A nanobody against a thioesterase family protein

The surface this nanobody covers on its target, a thioesterase family protein, is largely helical, with neighboring strand and loop residues. It mixes hydrophobic side chains with charged and polar ones. All structures and binding effects described here come from computation, and none has been measured.

Target sequence: MTPLNLGKLLGLTAVIDTRVSEDLVDANGHMSLPHYLTAGVRALWARANPLGLSDARQQDMSLFVSEQHGRYLSEMLLDDRYTAHPAFLNRSRRALHAATYIVDRTHERLACRIESVSIFVSTQTRRSIDFPPALARELDAVIREDRGLIDDPTLCEGLWRAAPA

Starting nanobody: QVQLVESGGGLVQAGGSLRLSCAASGITSSIDEMGWYRQAPGKERELVAGIILFIDRTYYADSVKGRFTISRDNAKNTVYLQMNSLKPEDTAVYYCAAINYISIAEAYWGQGTQVTVSS

Residues are numbered sequentially along each chain, without an antibody numbering scheme. Each design makes one substitution in the parent sequence, meaning the best sequence so far, and is compared with it. A substitution is carried forward only where stated.

What does I55W do in the binder's CDR2?

Prediction: Affinity is much lower. Ile55 rests against the target's strand residue Val15, whereas the tryptophan variant has no reliable binding pose. The indole ring may be too bulky for this spot.

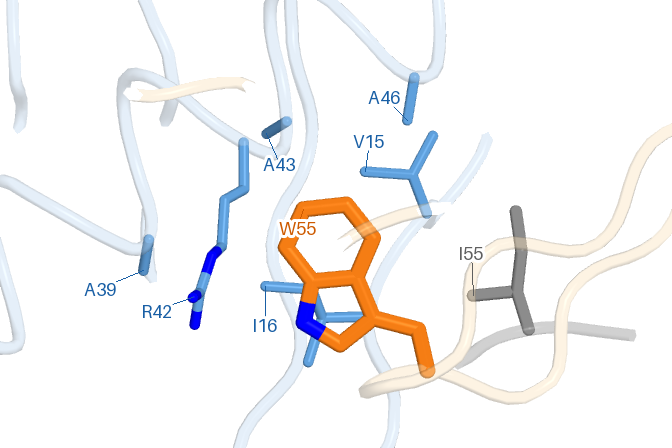
I55W near target Val15 and Ile16, with the old side chain in gray, the new one in orange and target residues in blue. These views use one predicted model apiece and draw its polar contacts as dashes; the description keeps to bonds found in a majority of the models.

How does I104Y, in CDR3, compare with the parent sequence?

Prediction: The substitution is harmless but brings no clear gain. Isoleucine and tyrosine both lie against target Phe64, so this contact seems to accept either an aliphatic or an aromatic partner. Ile104 stays.

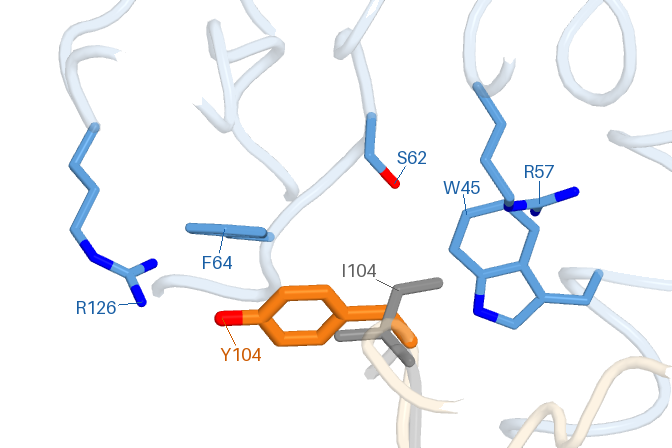
I104Y with target Trp45, Ser62 and Phe64.

What follows from I102M in the same loop?

Prediction: The design binds more weakly. Methionine touches target Thr38 and Val41, just as isoleucine does. Elsewhere, binder Ile55 gains contact with target Ile16, while binder Ile52 loses target Pro50. These small shifts do not clearly explain the result.

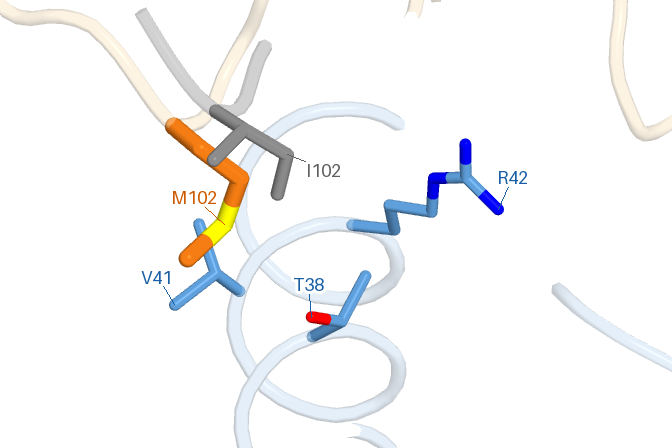
I102M with target Thr38, Val41 and Arg42.

And if the substitution there is I102Q?

Prediction: Glutamine is very harmful. Ile102 sits against target Thr38 and Val41, but with glutamine the complex cannot be modelled with confidence. A polar amide is probably a poor match for the methyl groups of those residues.

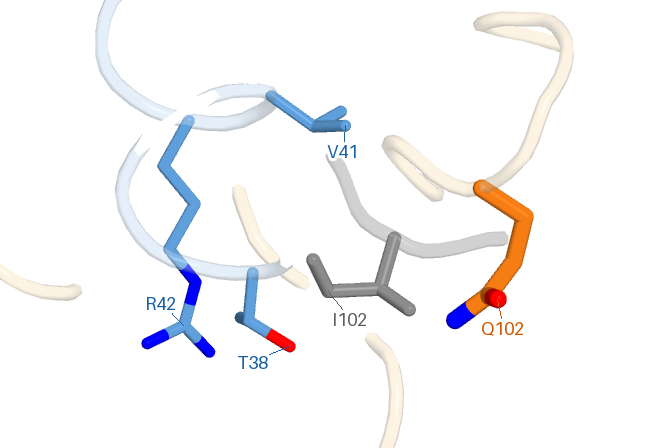
I102Q with target Thr38, Val41 and Arg42.

What is the effect of A107D, further along CDR3?

Prediction: Affinity is higher. Ala107 has no consistent contact with the target, while aspartate forms a salt bridge with the target's Arg57. The gain likely comes from pairing opposite charges at a previously unused position. A107D joins the parent sequence.

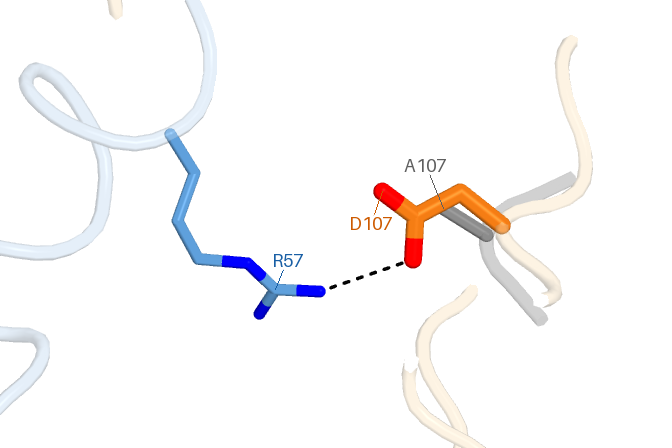
A107D with target Arg57.

How does the binder respond to D32N in CDR1?

Prediction: It binds far more weakly. Asp32 lies against target Arg42 and forms a salt bridge with it, and the asparagine variant finds no dependable pose. Asparagine keeps roughly the same shape, which points to the negative charge as the important feature.

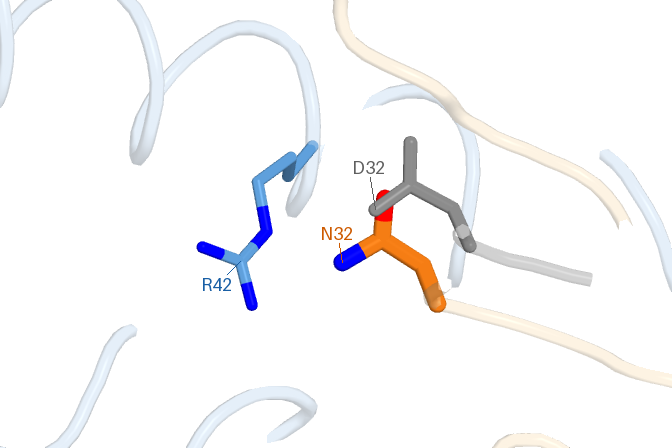
D32N with target Arg42.

What happens with Y101R in CDR3?

Prediction: The change is strongly unfavorable. The ring of Tyr101 nestles against target Arg42 and Trp45, and arginine leaves the binding mode uncertain. It removes an aromatic surface and would put a positive charge beside Arg42, either of which could be costly.

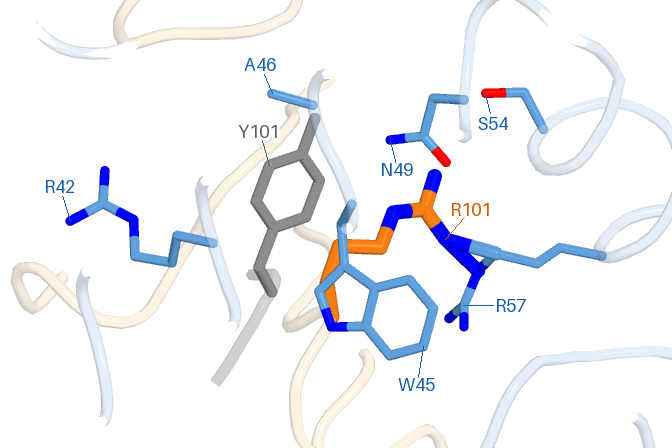
Y101R with target Arg42, Trp45, Ala46 and Asn49.

What does I52L mean for CDR2?

Prediction: Affinity is far lower. Ile52 contacts target Ala46 and Pro50, yet leucine yields no convincing complex. The two side chains are equal in size and similarly hydrophobic, so the position of the branch may matter, either for packing or for the shape of the loop.

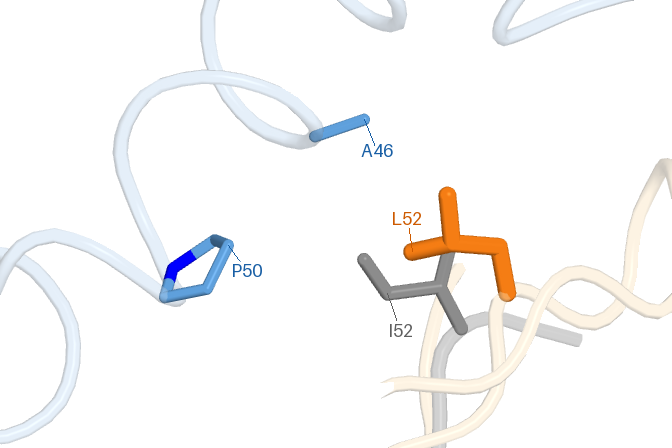
I52L with target Ala46 and Pro50.

How does Y59H, also in CDR2, fare?

Prediction: Histidine is highly harmful. Tyr59 covers target Asn49, Pro50 and Ser54 and makes a hydrogen bond to that serine. With histidine, no pose is well supported. The shorter, more polar side chain probably cannot supply both the packing and the bond.

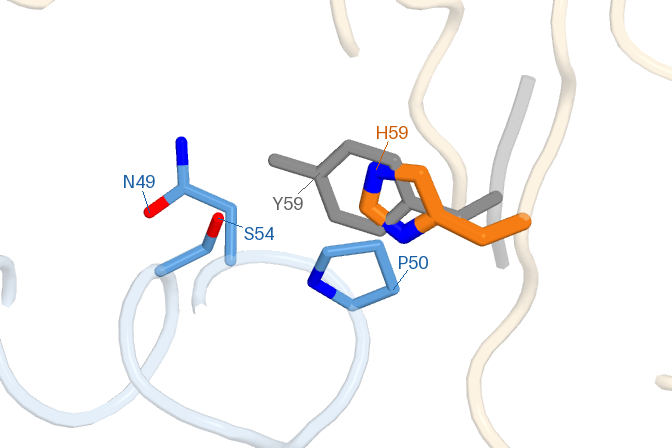
Y59H with target Asn49, Pro50 and Ser54.

Back in CDR3, what does Y101Q do?

Prediction: The design binds much more weakly. Tyrosine's contacts with target Arg42 and Trp45 give way to an uncertain pose. Glutamine is neutral, which suggests that charge repulsion is not the whole explanation at this position and that losing the ring matters.

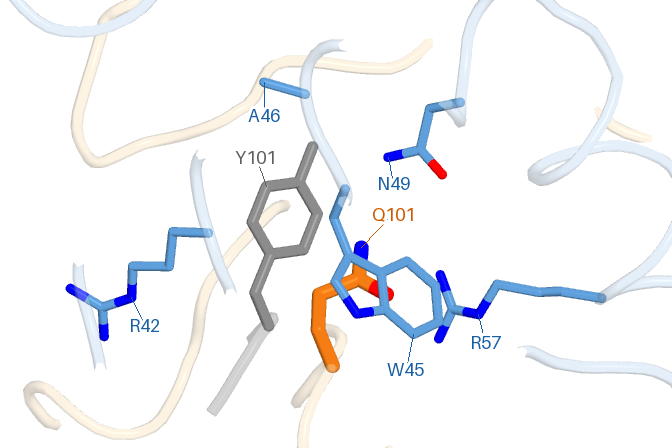
Y101Q with target Arg42, Trp45, Ala46 and Asn49.

What about Y101W?

Prediction: Affinity is sharply lower. Tryptophan is aromatic, but it produces no trustworthy pose against target Arg42 and Trp45. A ring alone is evidently not enough, and the site may require tyrosine's dimensions or its hydroxyl.

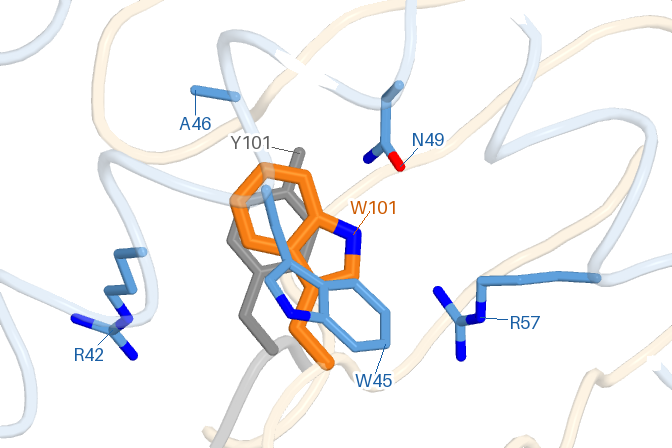
Y101W with target Arg42, Trp45, Ala46 and Asn49.

How does I52V compare in CDR2?

Prediction: Valine is very unfavorable. It keeps isoleucine's branching next to the backbone but is a carbon shorter, and the binder no longer settles reliably against target Ala46 and Pro50. Together with leucine, this suggests that both length and branching count.

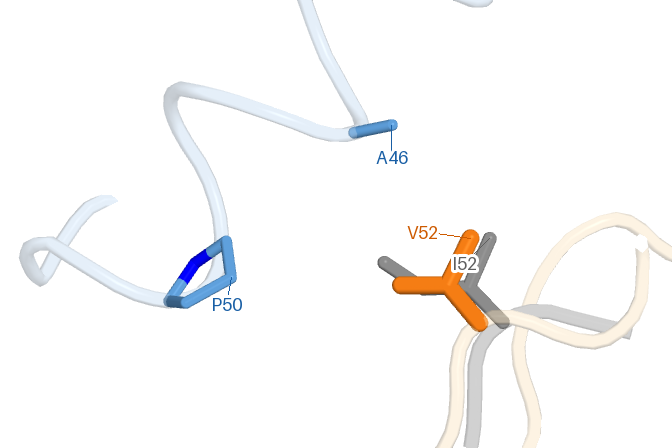
I52V with target Ala46 and Pro50.

What comes of D32L in CDR1?

Prediction: Binding is far weaker. Leucine cannot form aspartate's salt bridge with target Arg42, and no credible pose emerges. Polar and hydrophobic replacements of similar size fare alike here, which strengthens the case for the charge.

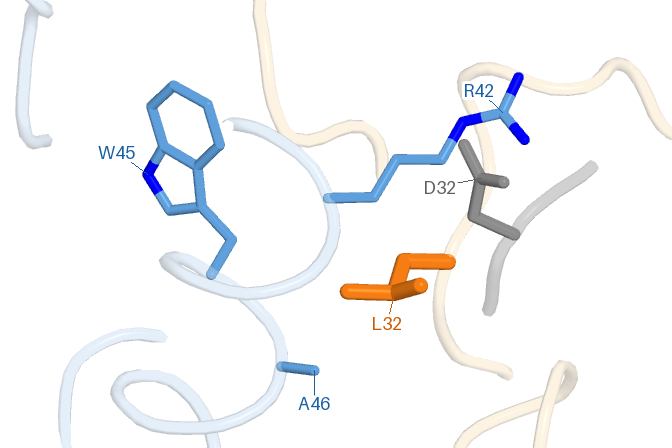
D32L with target Arg42, Trp45 and Ala46.

What is the effect of I102G in CDR3?

Prediction: The design binds much more tightly. Isoleucine's contacts with target Thr38 and Val41 disappear, and the glycine backbone makes a hydrogen bond to target Trp45. Next door, binder Ser103 gains a backbone-to-backbone hydrogen bond with target Val65. Further away, binder Tyr37 now touches target Ser54, and the binder's own Arg57 bonds to the backbone of target Ala14. Removing the side chain plausibly lets the loop bend and move close enough to use its backbone. I102G is carried forward alongside A107D.

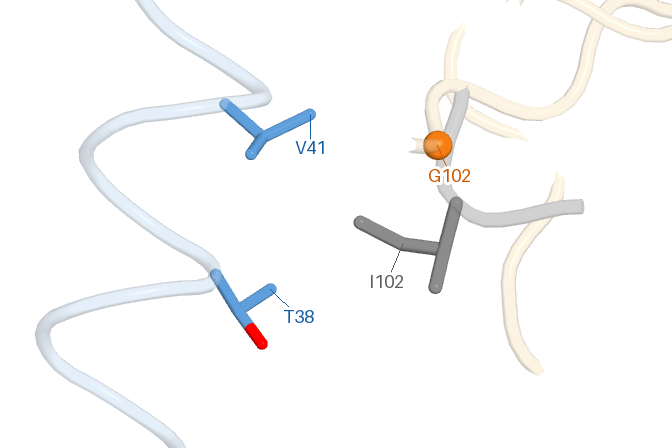
I102G with target Thr38 and Val41.

How does this parent sequence respond to Y101I?

Prediction: Isoleucine is strongly harmful. Tyr101 still lies against target Arg42 and Trp45 in the parent sequence, while the variant has no clear binding mode. Hydrophobicity alone does not seem to replace tyrosine's flat ring.

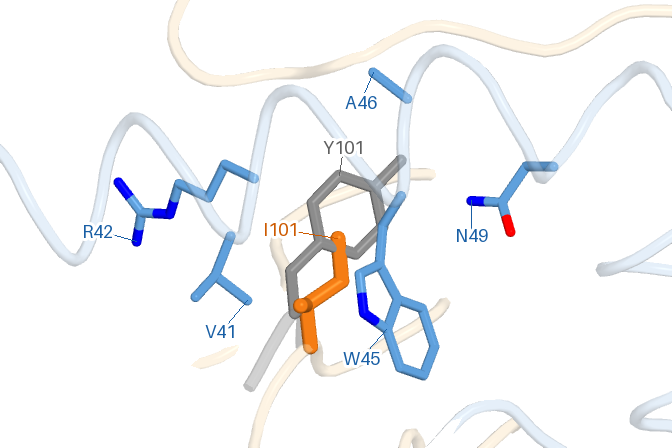
Y101I with target Val41, Arg42, Trp45 and Ala46.

What does G102L do at the neighboring position?

Prediction: Affinity is much lower. Leucine contacts target Thr38 and Val41 in place of glycine's backbone bond to Trp45. The loop also loses the bond from binder Ser103 to target Val65, and the contacts of binder Ile104 with target Ser62 and binder Ala105 with target Trp45. This fits the idea that a side chain here, even one that packs, keeps CDR3 from its closer fit.

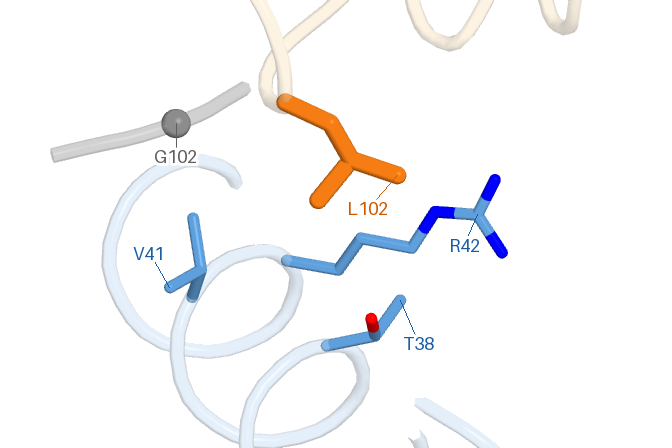
G102L with target Thr38, Val41 and Arg42.

What happens with A105W, also in CDR3?

Prediction: The binder holds on far more weakly. Ala105 tucks against the target's Trp45 and Arg57, and tryptophan gives no reliable pose. A space suited to a methyl group probably cannot take an indole.

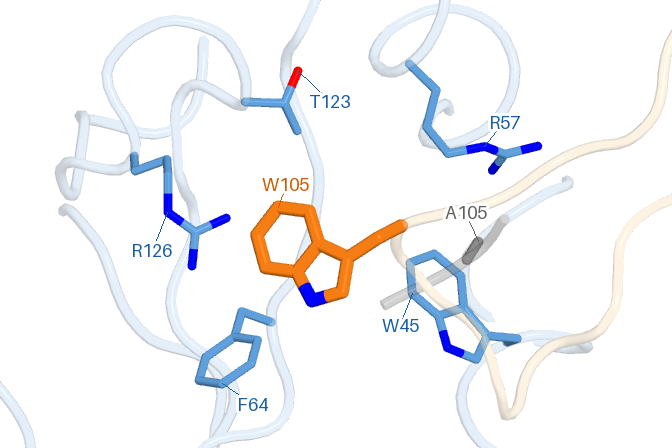
A105W, laid onto the earlier design's pose, with target Trp45, Arg57 and Phe64.

The best design overall is I102G/A107D. It is predicted to bind much more tightly than the starting nanobody, and its interface is modelled with confidence.

Final sequence: QVQLVESGGGLVQAGGSLRLSCAASGITSSIDEMGWYRQAPGKERELVAGIILFIDRTYYADSVKGRFTISRDNAKNTVYLQMNSLKPEDTAVYYCAAINYGSIAEDYWGQGTQVTVSS

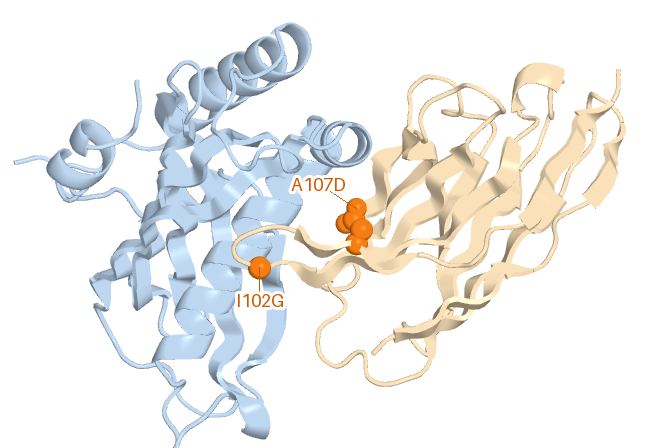
The final complex, with the target in pale blue, the binder in pale orange and side chains that differ from the start as orange spheres.

For this target, the predictions favor acidic binder residues at 32 and 107, opposite the target's Arg42 and Arg57. They favor tyrosine at 101, against target Arg42 and Trp45, and at 59, over target Asn49, Pro50 and Ser54. Isoleucine is preferred at 52, beside target Ala46, and at 55, beside target Val15. In CDR3, glycine at 102 and alanine at 105 appear to let the loop lie close to target Trp45 and bond to the backbone of Val65. Position 104 accepts isoleucine or tyrosine, though that comparison predates the glycine. Binder Glu33, Phe54 and several framework residues also contact the target, but their importance is untested.

The predictions argue against removing the charge at 32, restoring a large side chain at 102, or placing tryptophan at 55 or 105. They also warn against treating similar residues as interchangeable at 52, 59 and 101, where every replacement tried is computed to be strongly unfavorable.